The target here is a CULT domain-containing protein from Pseudomonadota, possibly just one domain of it. The best-known member of this domain family is the part of human cereblon that binds thalidomide. The binder is an 85-residue minibinder.

Target sequence: MLFFDPHREAERRQSQLAQAQPKEEREKRLFCAACKQPVTHQDERIAVAGGHEHRCANPHGLSFRIGCFRDAAGCAAVGAATIEYTWFQGYAWRIAVCAHCRAHLGWRFEADAERFHGLIVDRLTSIGPARGS

Starting binder: MSKELEEKIKELKDDEILIVDAKALGPSPASESSYKVVNKEEFEKIAKGVKGILKIGDVYHATNEDKDGKVYEAHVKNKELLKKQ

Structure prediction before any mutation:
Amino acid sequence: MLFFDPHREAERRQSQLAQAQPKEEREKRLFCAACKQPVTHQDERIAVAGGHEHRCANPHGLSFRIGCFRDAAGCAAVGAATIEYTWFQGYAWRIAVCAHCRAHLGWRFEADAERFHGLIVDRLTSIGPARGS
Amino acid sequence: MSKELEEKIKELKDDEILIVDAKALGPSPASESSYKVVNKEEFEKIAKGVKGILKIGDVYHATNEDKDGKVYEAHVKNKELLKKQ
């Protein structure tokens, strides 16, 4: 009786799921435009009051294009929350700054257990720090 | 609905710094005491430097907060006005 040479399950099951994700993942990150530390992700984008982006103006003649984000771990909220003149009915707001460099990035909006960040789009960048830094 | 701050930013001269209480930059009532224009010497008496410098268009925006947690934003056309000596 002859035996078969079982092929060796060269157990390198090289499941070549070599999906190089680092570049795509970096492109999804949003960084502080001043210091390039991570602030949030494009996957944190949400729609609030009918849209993700809003142009909000104040009585002093300034307007901001903001994007709404569920989490923005790179932000720190500063000062006491207030509902006065809020742009989003029912949400109190606090000034939000970069947690690393303190650049003014937008506002944190809070209502009961719900919260989001309205971040000034021009103060975020998808271009991160140089490699190795 | 005044465009006062937008116009002041556009009209900044190379030796001017517009200081704005950051509460006046967002959802806030109009207030006459929300901003002022100073020169570099006056700025250095008020602030010990700035953090987070951003260029938007031809204007530089820089943020700091004082020890009481009040956030302000400085606006300049000339970035050198924001440097310590």
């Amino acid at each position: 009786m002859l035996f078969f040479d079982p092929h060796r399950e060269a157990e390198r099951r090289q499941s070549q799921l070599a999906q190089a994700q680092p570049k795509e993942e970096r492109e999804k990150r949003l960084f502080c435009a001043a210091c390039k530390q991570p602030v949030t992700h494009q996957d944190e984008r949400i729609a609030v009051a009918g849209g993700h982006e809003h142009r909000c103006a104040n009585p002093h003649g300034l307007s901001f294009r903001i994007g709404c984000f569920r989490d923005a771990a790179g932000c720190a909220a500063v000062g006491a929350a207030t509902i006065e003149y809020t742009w989003f009915q029912g949400y109190a707001w606090r000034i939000a700054v970069c947690a690393h460099c303190r650049a003014h990035l937008g506002w944190r909006f809070e209502a009961d257990a719900e919260r989001f960040h309205g971040l000034i789009v021009d103060r975020l960048t998808s271009i991160g720090p140089a490699r190795g830094s | 609905m005044s465009k006062e701050l937008e116009e002041k930013i556009k009209e900044l001269k190379d030796d001017e710094i517009l200081i704005v209480d950051a509460k006046a930059l967002g959802p806030s009532p109009a207030s006459e005491s929300s901003y002022k224009v100073v020169n570099k010497e006056e700025f250095e008496k008020i602030a010990k430097g700035v953090k987070g410098i951003l260029k938007i268009g031809d204007v530089y925006h820089a943020t700091n907060e004082d020890k009481d947690g009040k956030v302000y934003e400085a606006h300049v056309k000339n970035k050198e006005l924001l440097k310590k000596q």

The target site has three parts. One is an aromatic patch: Tyr85, Trp87, Trp93 and Trp107, with Ile95 beside them. The second is the stretch from Ala57 to Leu62, which offers backbone groups as well as Pro59 and His60. The third is a polar, positively charged edge with Arg102, His104 and Arg123. All structures and binding effects below are computed from models; none has been tested in the lab. Each mutant is compared with the current lead, which at first is the starting binder.

The first mutant combines K23R and A30Y, both in the binder's long loop. Lys23 lies against the target's Trp93, while Ala30 only grazes Pro59 and His60. Predicted binding is reduced, so the lead stays. Arg23 still covers Trp93 and Tyr30 now rests on His60, so the contacts don't explain the drop.

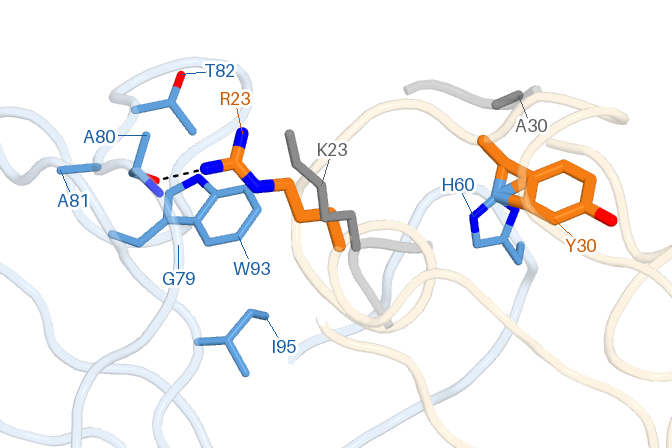
K23R and A30Y in close-up, with the old side chains gray, the new ones orange and target residues including His60, Thr82 and Trp93 blue. In every panel, a dashed line is a polar contact in that particular model; the description keeps to bonds found in a majority of the models.

Next, A30Y is paired with E73F. Glu73, on the last strand, forms a salt bridge with the target's Arg123. Predicted binding is essentially unchanged, and the lead stays. Tyr30 again sits on His60, and Phe73 gives up the salt bridge for contact with His104. Probably one kind of contact roughly pays for the other, ring against ring in place of charge against charge.

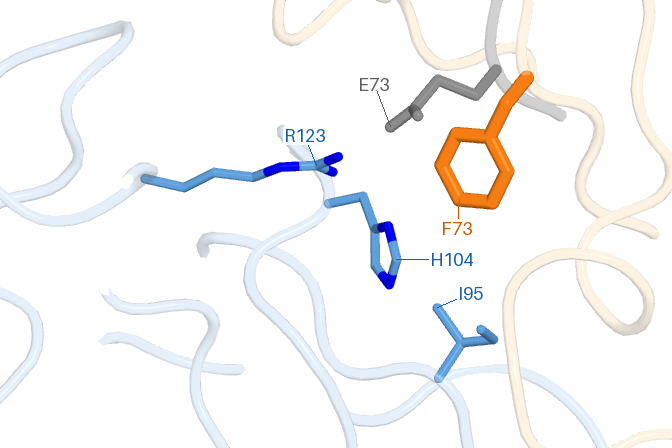
E73F in close-up, with the target's Ile95, His104 and Arg123.

The third mutant carries E6F and L25N. Glu6, on the first helix, sits loosely near His60, Gly61 and Leu62. Leu25, in the loop, covers His104 with its side chain and hydrogen-bonds to Asn58 through its backbone. The pair is predicted to bind far worse and is dropped. The model no longer places the binder with any confidence, so there are no new contacts to read. Swapping a greasy leucine for a polar asparagine is a plausible contributor, but E6F came along with it.

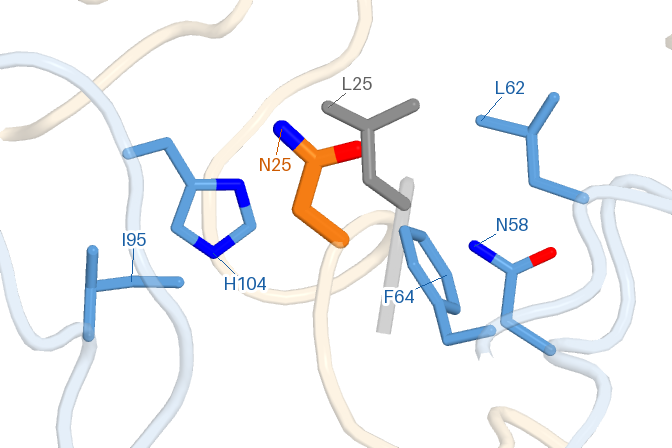
L25N in close-up, with the target's Asn58, Leu62, Phe64, Ile95 and His104.

E6P is then tried alone, replacing that loosely placed glutamate near the start of the helix. Predicted binding is about the same, and the lead stays. Pro6 fits against Gly61 and Leu62, a little more contact than before. Trading a charge for a small nonpolar ring presumably suits Leu62, though not enough to shift the ranking.

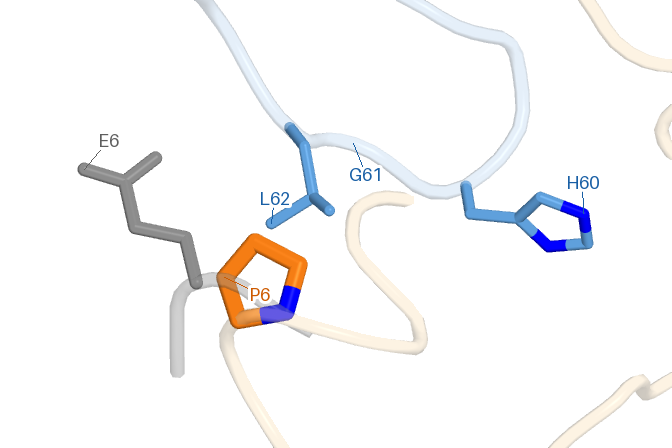
E6P in close-up, with the target's His60, Gly61 and Leu62.

Another double mutant joins L5M and K51Y. Leu5 rests on His60 and Leu62 and shares a backbone hydrogen bond with His60; Lys51 lies along Arg102. Together they are computed to be strongly unfavorable, and the lead is kept. The predicted complex loses its confident arrangement. Which change is to blame can't be told from this pair.

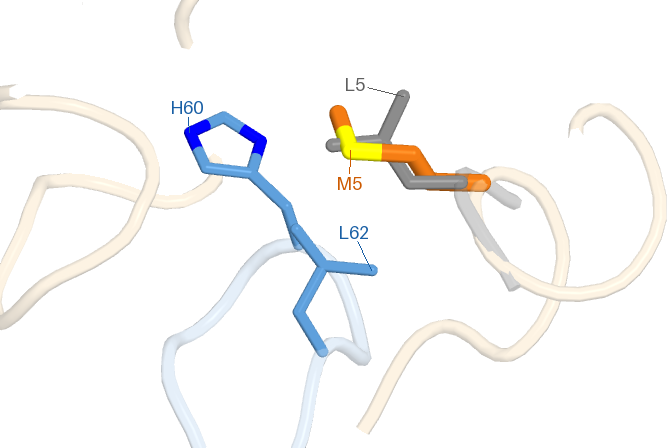
L5M in close-up, with the target's His60 and Leu62.

G26S and P27H alter neighboring loop positions. Gly26 makes a backbone hydrogen bond to Asn58, and Pro27 nestles among Tyr85, Thr86, Trp87, Trp93 and Trp107. This mutant comes out behind in the prediction and isn't carried forward. His27 keeps only Trp87, and Ser26 loses the hydrogen bond to Asn58. Histidine is more polar than proline, which may suit this aromatic patch less well.

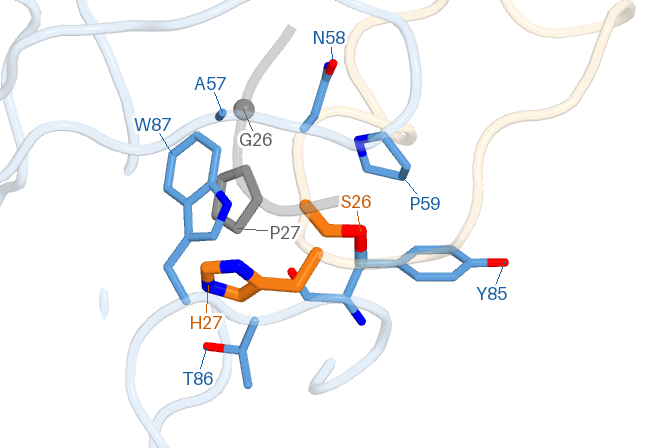
P27H and G26S, with the old binder laid onto the new pose and target residues including Asn58, Tyr85 and Trp87.

K3Y and L54I come next. Lys3 hovers near His60 and Gly61, and Leu54, on a central strand, covers Ala33, Ala34 and Arg123. The changes are expected to hurt binding, so the lead stands. Tyr3 gains no firm contact despite its size. Ile54 trades Ala33 for Ala103, perhaps because its branched side chain fills the space differently.

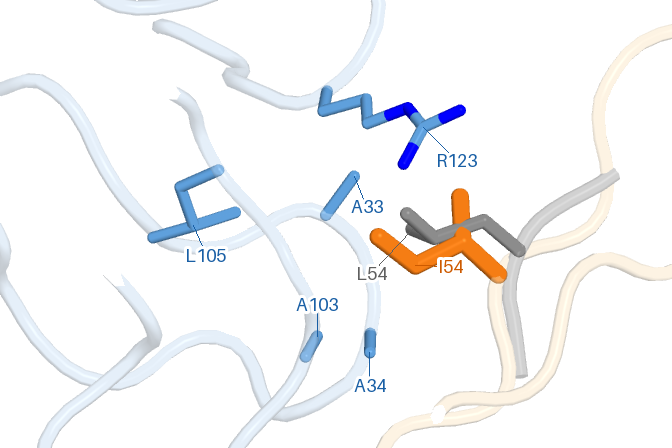
L54I in close-up, with the target's Ala33, Ala34, Ala103, Leu105 and Arg123.

A four-change mutant holds S2Y, E6L, L25N and K51E. In the lead, Ser2 shares a backbone hydrogen bond with Gly61, Glu6 is only loosely placed, Leu25 covers His104, and Lys51 lies along Arg102. Predicted binding is reduced sharply, and the lead remains. Again no trustworthy placement emerges. L25N has now appeared in two such collapses, each time in company, so suspicion is fair but proof is lacking.

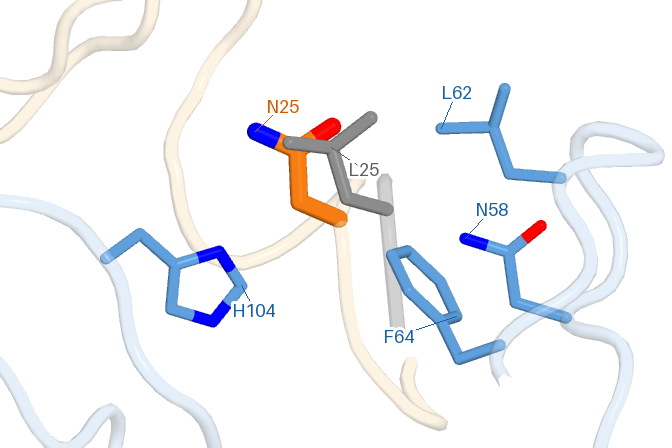
L25N in close-up, with the target's Asn58, Leu62, Phe64 and His104.

E73F returns by itself, removing the salt bridge to Arg123. Predicted binding is unchanged, to within the ranking's resolution, and the lead stays. Phe73 lies against His104, while Thr63 switches its side-chain hydrogen bond from the backbone of His104 to that of Arg102. The likely reading is that aromatic contact compensates for the lost charge pair.

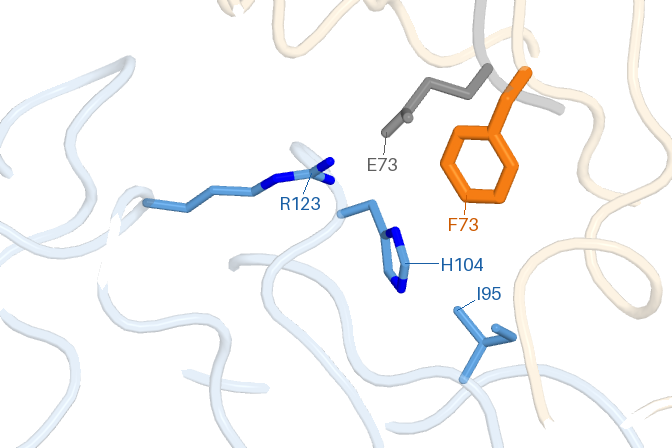
E73F made alone, with the target's Ile95, His104 and Arg123.

Now A24L, P29T, E65K and E73D together. Ala24 touches His60 and hydrogen-bonds to Asn58 through its backbone; Pro29 does the same kind of double duty with Tyr85 and His60. Glu65 and Glu73 pair with Arg102 and Arg123. The set is predicted to bind far worse and is discarded, with no reliable interface left to describe. E65K puts a positive charge where Arg102 had a negative partner, which probably hurts, but four changes at once can't be separated.

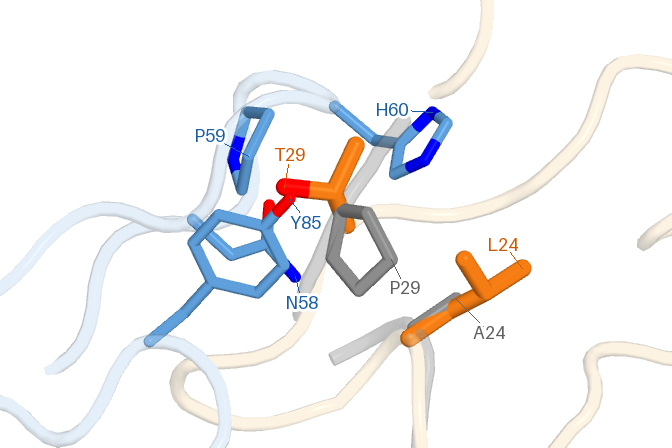
P29T and A24L in close-up, with the target's Asn58, Pro59, His60 and Tyr85.

The next mutant combines E6P, K23R, N39T and E73F. The old residues are the loosely placed Glu6, Lys23 on Trp93, Asn39 with no steady target contact, and Glu73 paired with Arg123. Predicted binding is improved, and this becomes the current lead. Pro6 touches Gly61 and Leu62, Phe73 touches His104, and Arg23 adds a salt bridge with Glu84 while staying on Trp93. That opposite-charge pairing may help, but the gain belongs to the set.

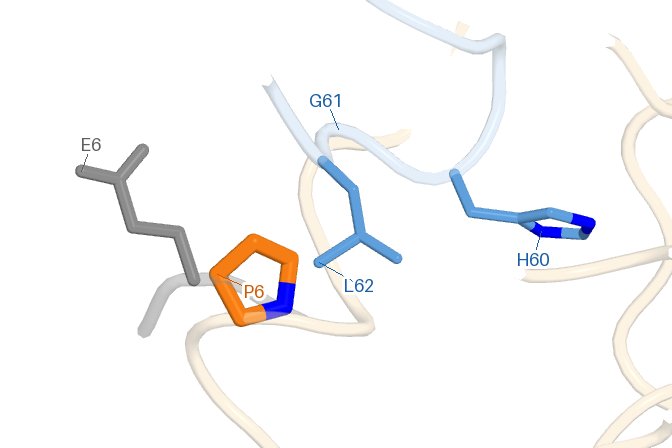
E6P in close-up within the four-change mutant, with the target's His60, Gly61 and Leu62.

On this lead, R23N and P27T are tried. Arg23 holds Glu84 and Trp93, and Pro27 sits against Tyr85, Thr86, Trp87 and Trp93. The pair is computed to be very unfavorable, so the lead is kept. Asn23 loses both partners. Thr27 finds hydrogen bonds, including one to Trp93, yet its side chain meets fewer of the aromatic patch's residues. Losing arginine's charge and reach is a likely part of the cost.

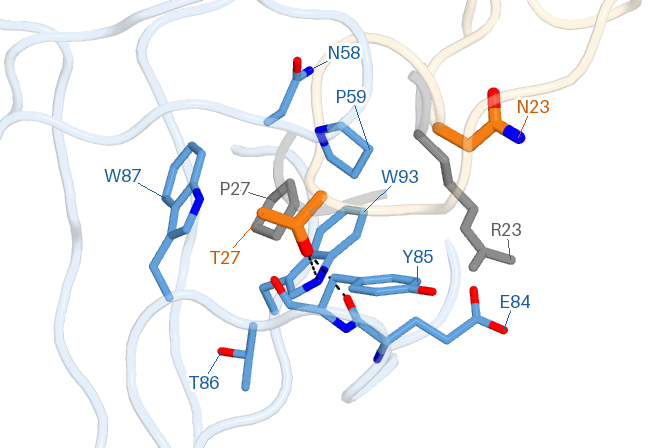
P27T and R23N in close-up, with target residues including Glu84, Tyr85, Trp87 and Trp93.

D58E and H61Q follow. Asp58, in a loop, has no steady contact with the target; His61, on the neighboring strand, only brushes His104 and Arg123. The mutant comes out ahead in the prediction and becomes the current lead. Gln61 hydrogen-bonds to Arg123, and Ile56 now rests on that arginine too. A polar amide suits a charged arginine, so H61Q is the more readable half, though D58E isn't ruled out.

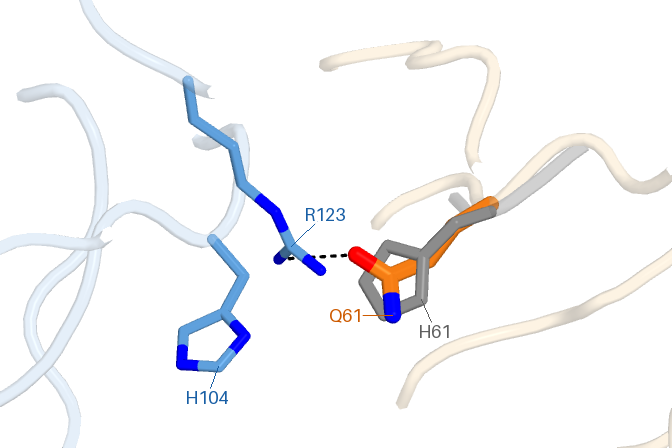
H61Q in close-up, with the target's His104 and Arg123.

E4D, P6I, G52D and T63D are then made together. Glu4 is only loosely near His60 and Gly61, Pro6 touches Gly61 and Leu62, Gly52 shares a backbone hydrogen bond with Cys101, and Thr63 contacts Arg102 and hydrogen-bonds to its backbone. Binding is predicted to be far worse, and the lead stays. The confident pose disappears, and nothing in the result singles out one of the four.

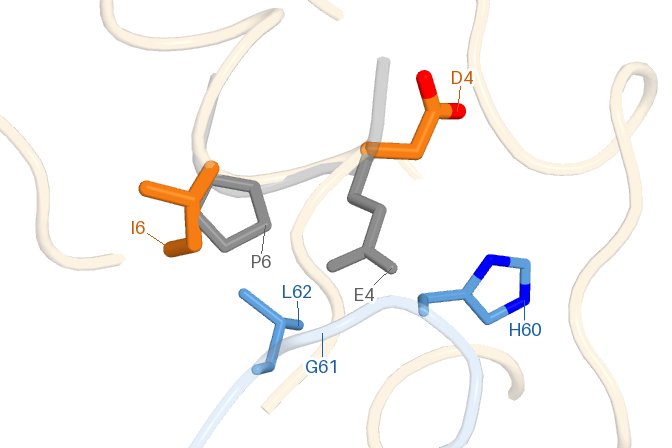
P6I and E4D, with the variant laid onto the earlier design's pose and the target's His60, Gly61 and Leu62.

G26S is now tested alone, at the glycine whose backbone bonds to Asn58. Predicted binding is about level with the lead, which is retained. Ser26 keeps that bond and adds contacts with Trp93 and Trp107, including a hydrogen bond to Trp107. Arg23, however, loses its hold on Trp93 and Thr82. The gains and losses plausibly cancel.

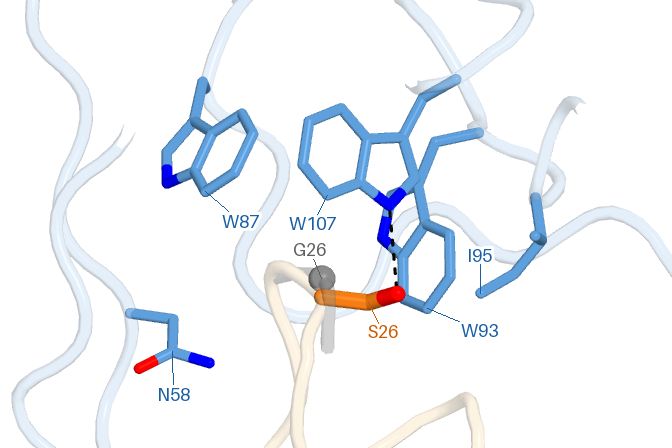
G26S in close-up, with the target's Asn58, Trp87, Trp93, Ile95 and Trp107.

E7K and Y72F both fall at positions without steady target contact, one on the first helix and one on the last strand. The mutant is expected to help binding and becomes the current lead. Neither new side chain reaches the target. Ser2 regains its backbone hydrogen bond with Gly61 and Tyr35 settles on His60, but the contacts don't show why these two changes would cause that.

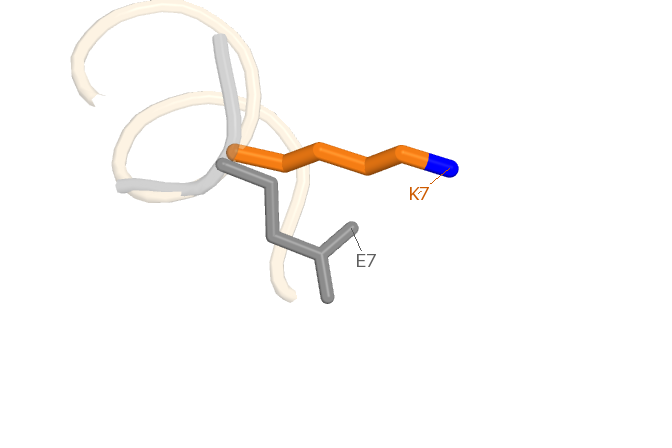
E7K in close-up, where no target residue is close enough to be drawn.

A30Y comes back alone, at an alanine that touches Pro59. This time it is computed to be favorable and is carried forward as the current lead. Tyr30 covers both Pro59 and His60, Met1 also reaches Pro59, and Ser31 gains a backbone hydrogen bond to His60, while Leu5 and Pro29 lose theirs. A larger aromatic side chain probably offers more surface to this proline and histidine than a methyl group does.

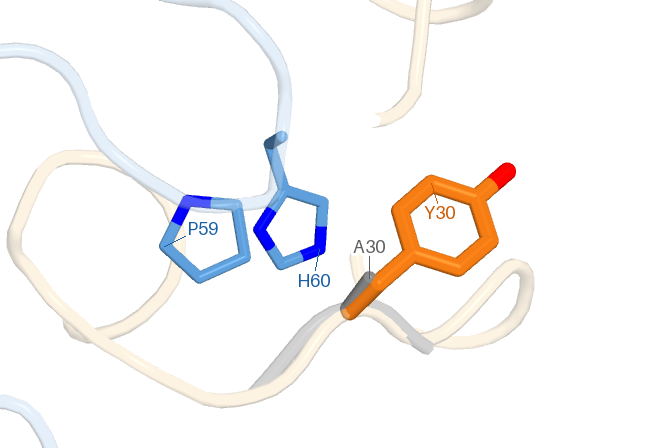
A30Y in close-up, with the target's Pro59 and His60.

Finally, Y30Q is joined by K51M. Tyr30 covers Pro59 and His60, and Lys51 lies along Arg102. Predicted binding is reduced, so the lead stands. Gln30 only skims His60, Met1 loses Ala57 and Gly61, and Ser31 loses its hydrogen bond, although Leu5 recovers one. Met51 still sits on Arg102, so the loss of the aromatic ring is the likelier cause, without being isolated.

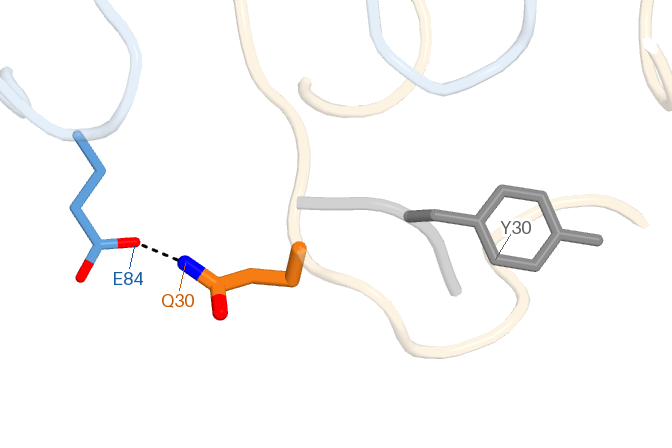
Y30Q, with the old binder laid onto the new pose and the target's Glu84.

The overall best is therefore the A30Y mutant, which also carries E6P, E7K, K23R, N39T, D58E, H61Q, Y72F and E73F. It is predicted to bind far better than the starting binder.

Final binder: MSKELPKKIKELKDDEILIVDARALGPSPYSESSYKVVTKEEFEKIAKGVKGILKIGEVYQATNEDKDGKVFFAHVKNKELLKKQ

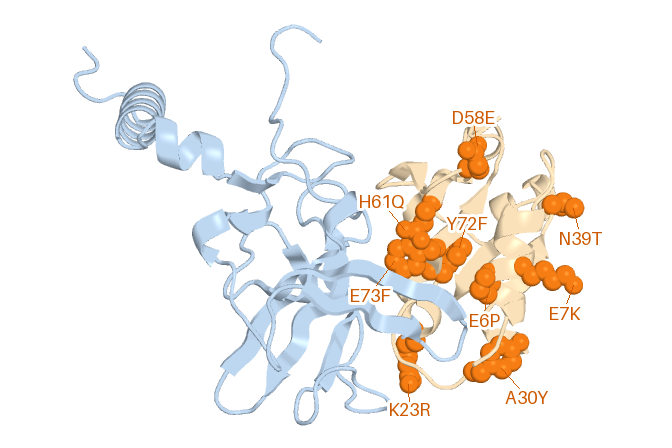
The whole final complex, target pale blue and binder pale orange, with the side chains that differ from the start as orange spheres.

What do the predictions favor against this target? The loop from position 23 to 31 carries much of the interface. Position 27 wants a compact nonpolar residue against the aromatic patch: proline stays, and both histidine and threonine came with losses, though never alone. Position 23 seems to want a long, positively charged side chain near Trp93 and Glu84; arginine's benefit depends on its companions, and asparagine looks poor. Position 25 favors leucine over His104, with asparagine best avoided. Position 26 tolerates glycine or serine when Pro27 is kept. Position 30 can use a tyrosine over Pro59 and His60, but its value varied with the rest of the design.

On the helix, keep Leu5 against His60 and Leu62. Proline at position 6 is safe, while the bulkier replacements appeared only in failed combinations. Along the charged edge, keep Glu65 opposite Arg102 and Leu54 by the alanines and Arg123. Glutamine at 61 looks useful for Arg123, and position 73 accepts either a glutamate for Arg123 or a phenylalanine for His104. Above all, be wary of changing several contact residues at once: it often cost the model its confident pose, and it hides which change mattered.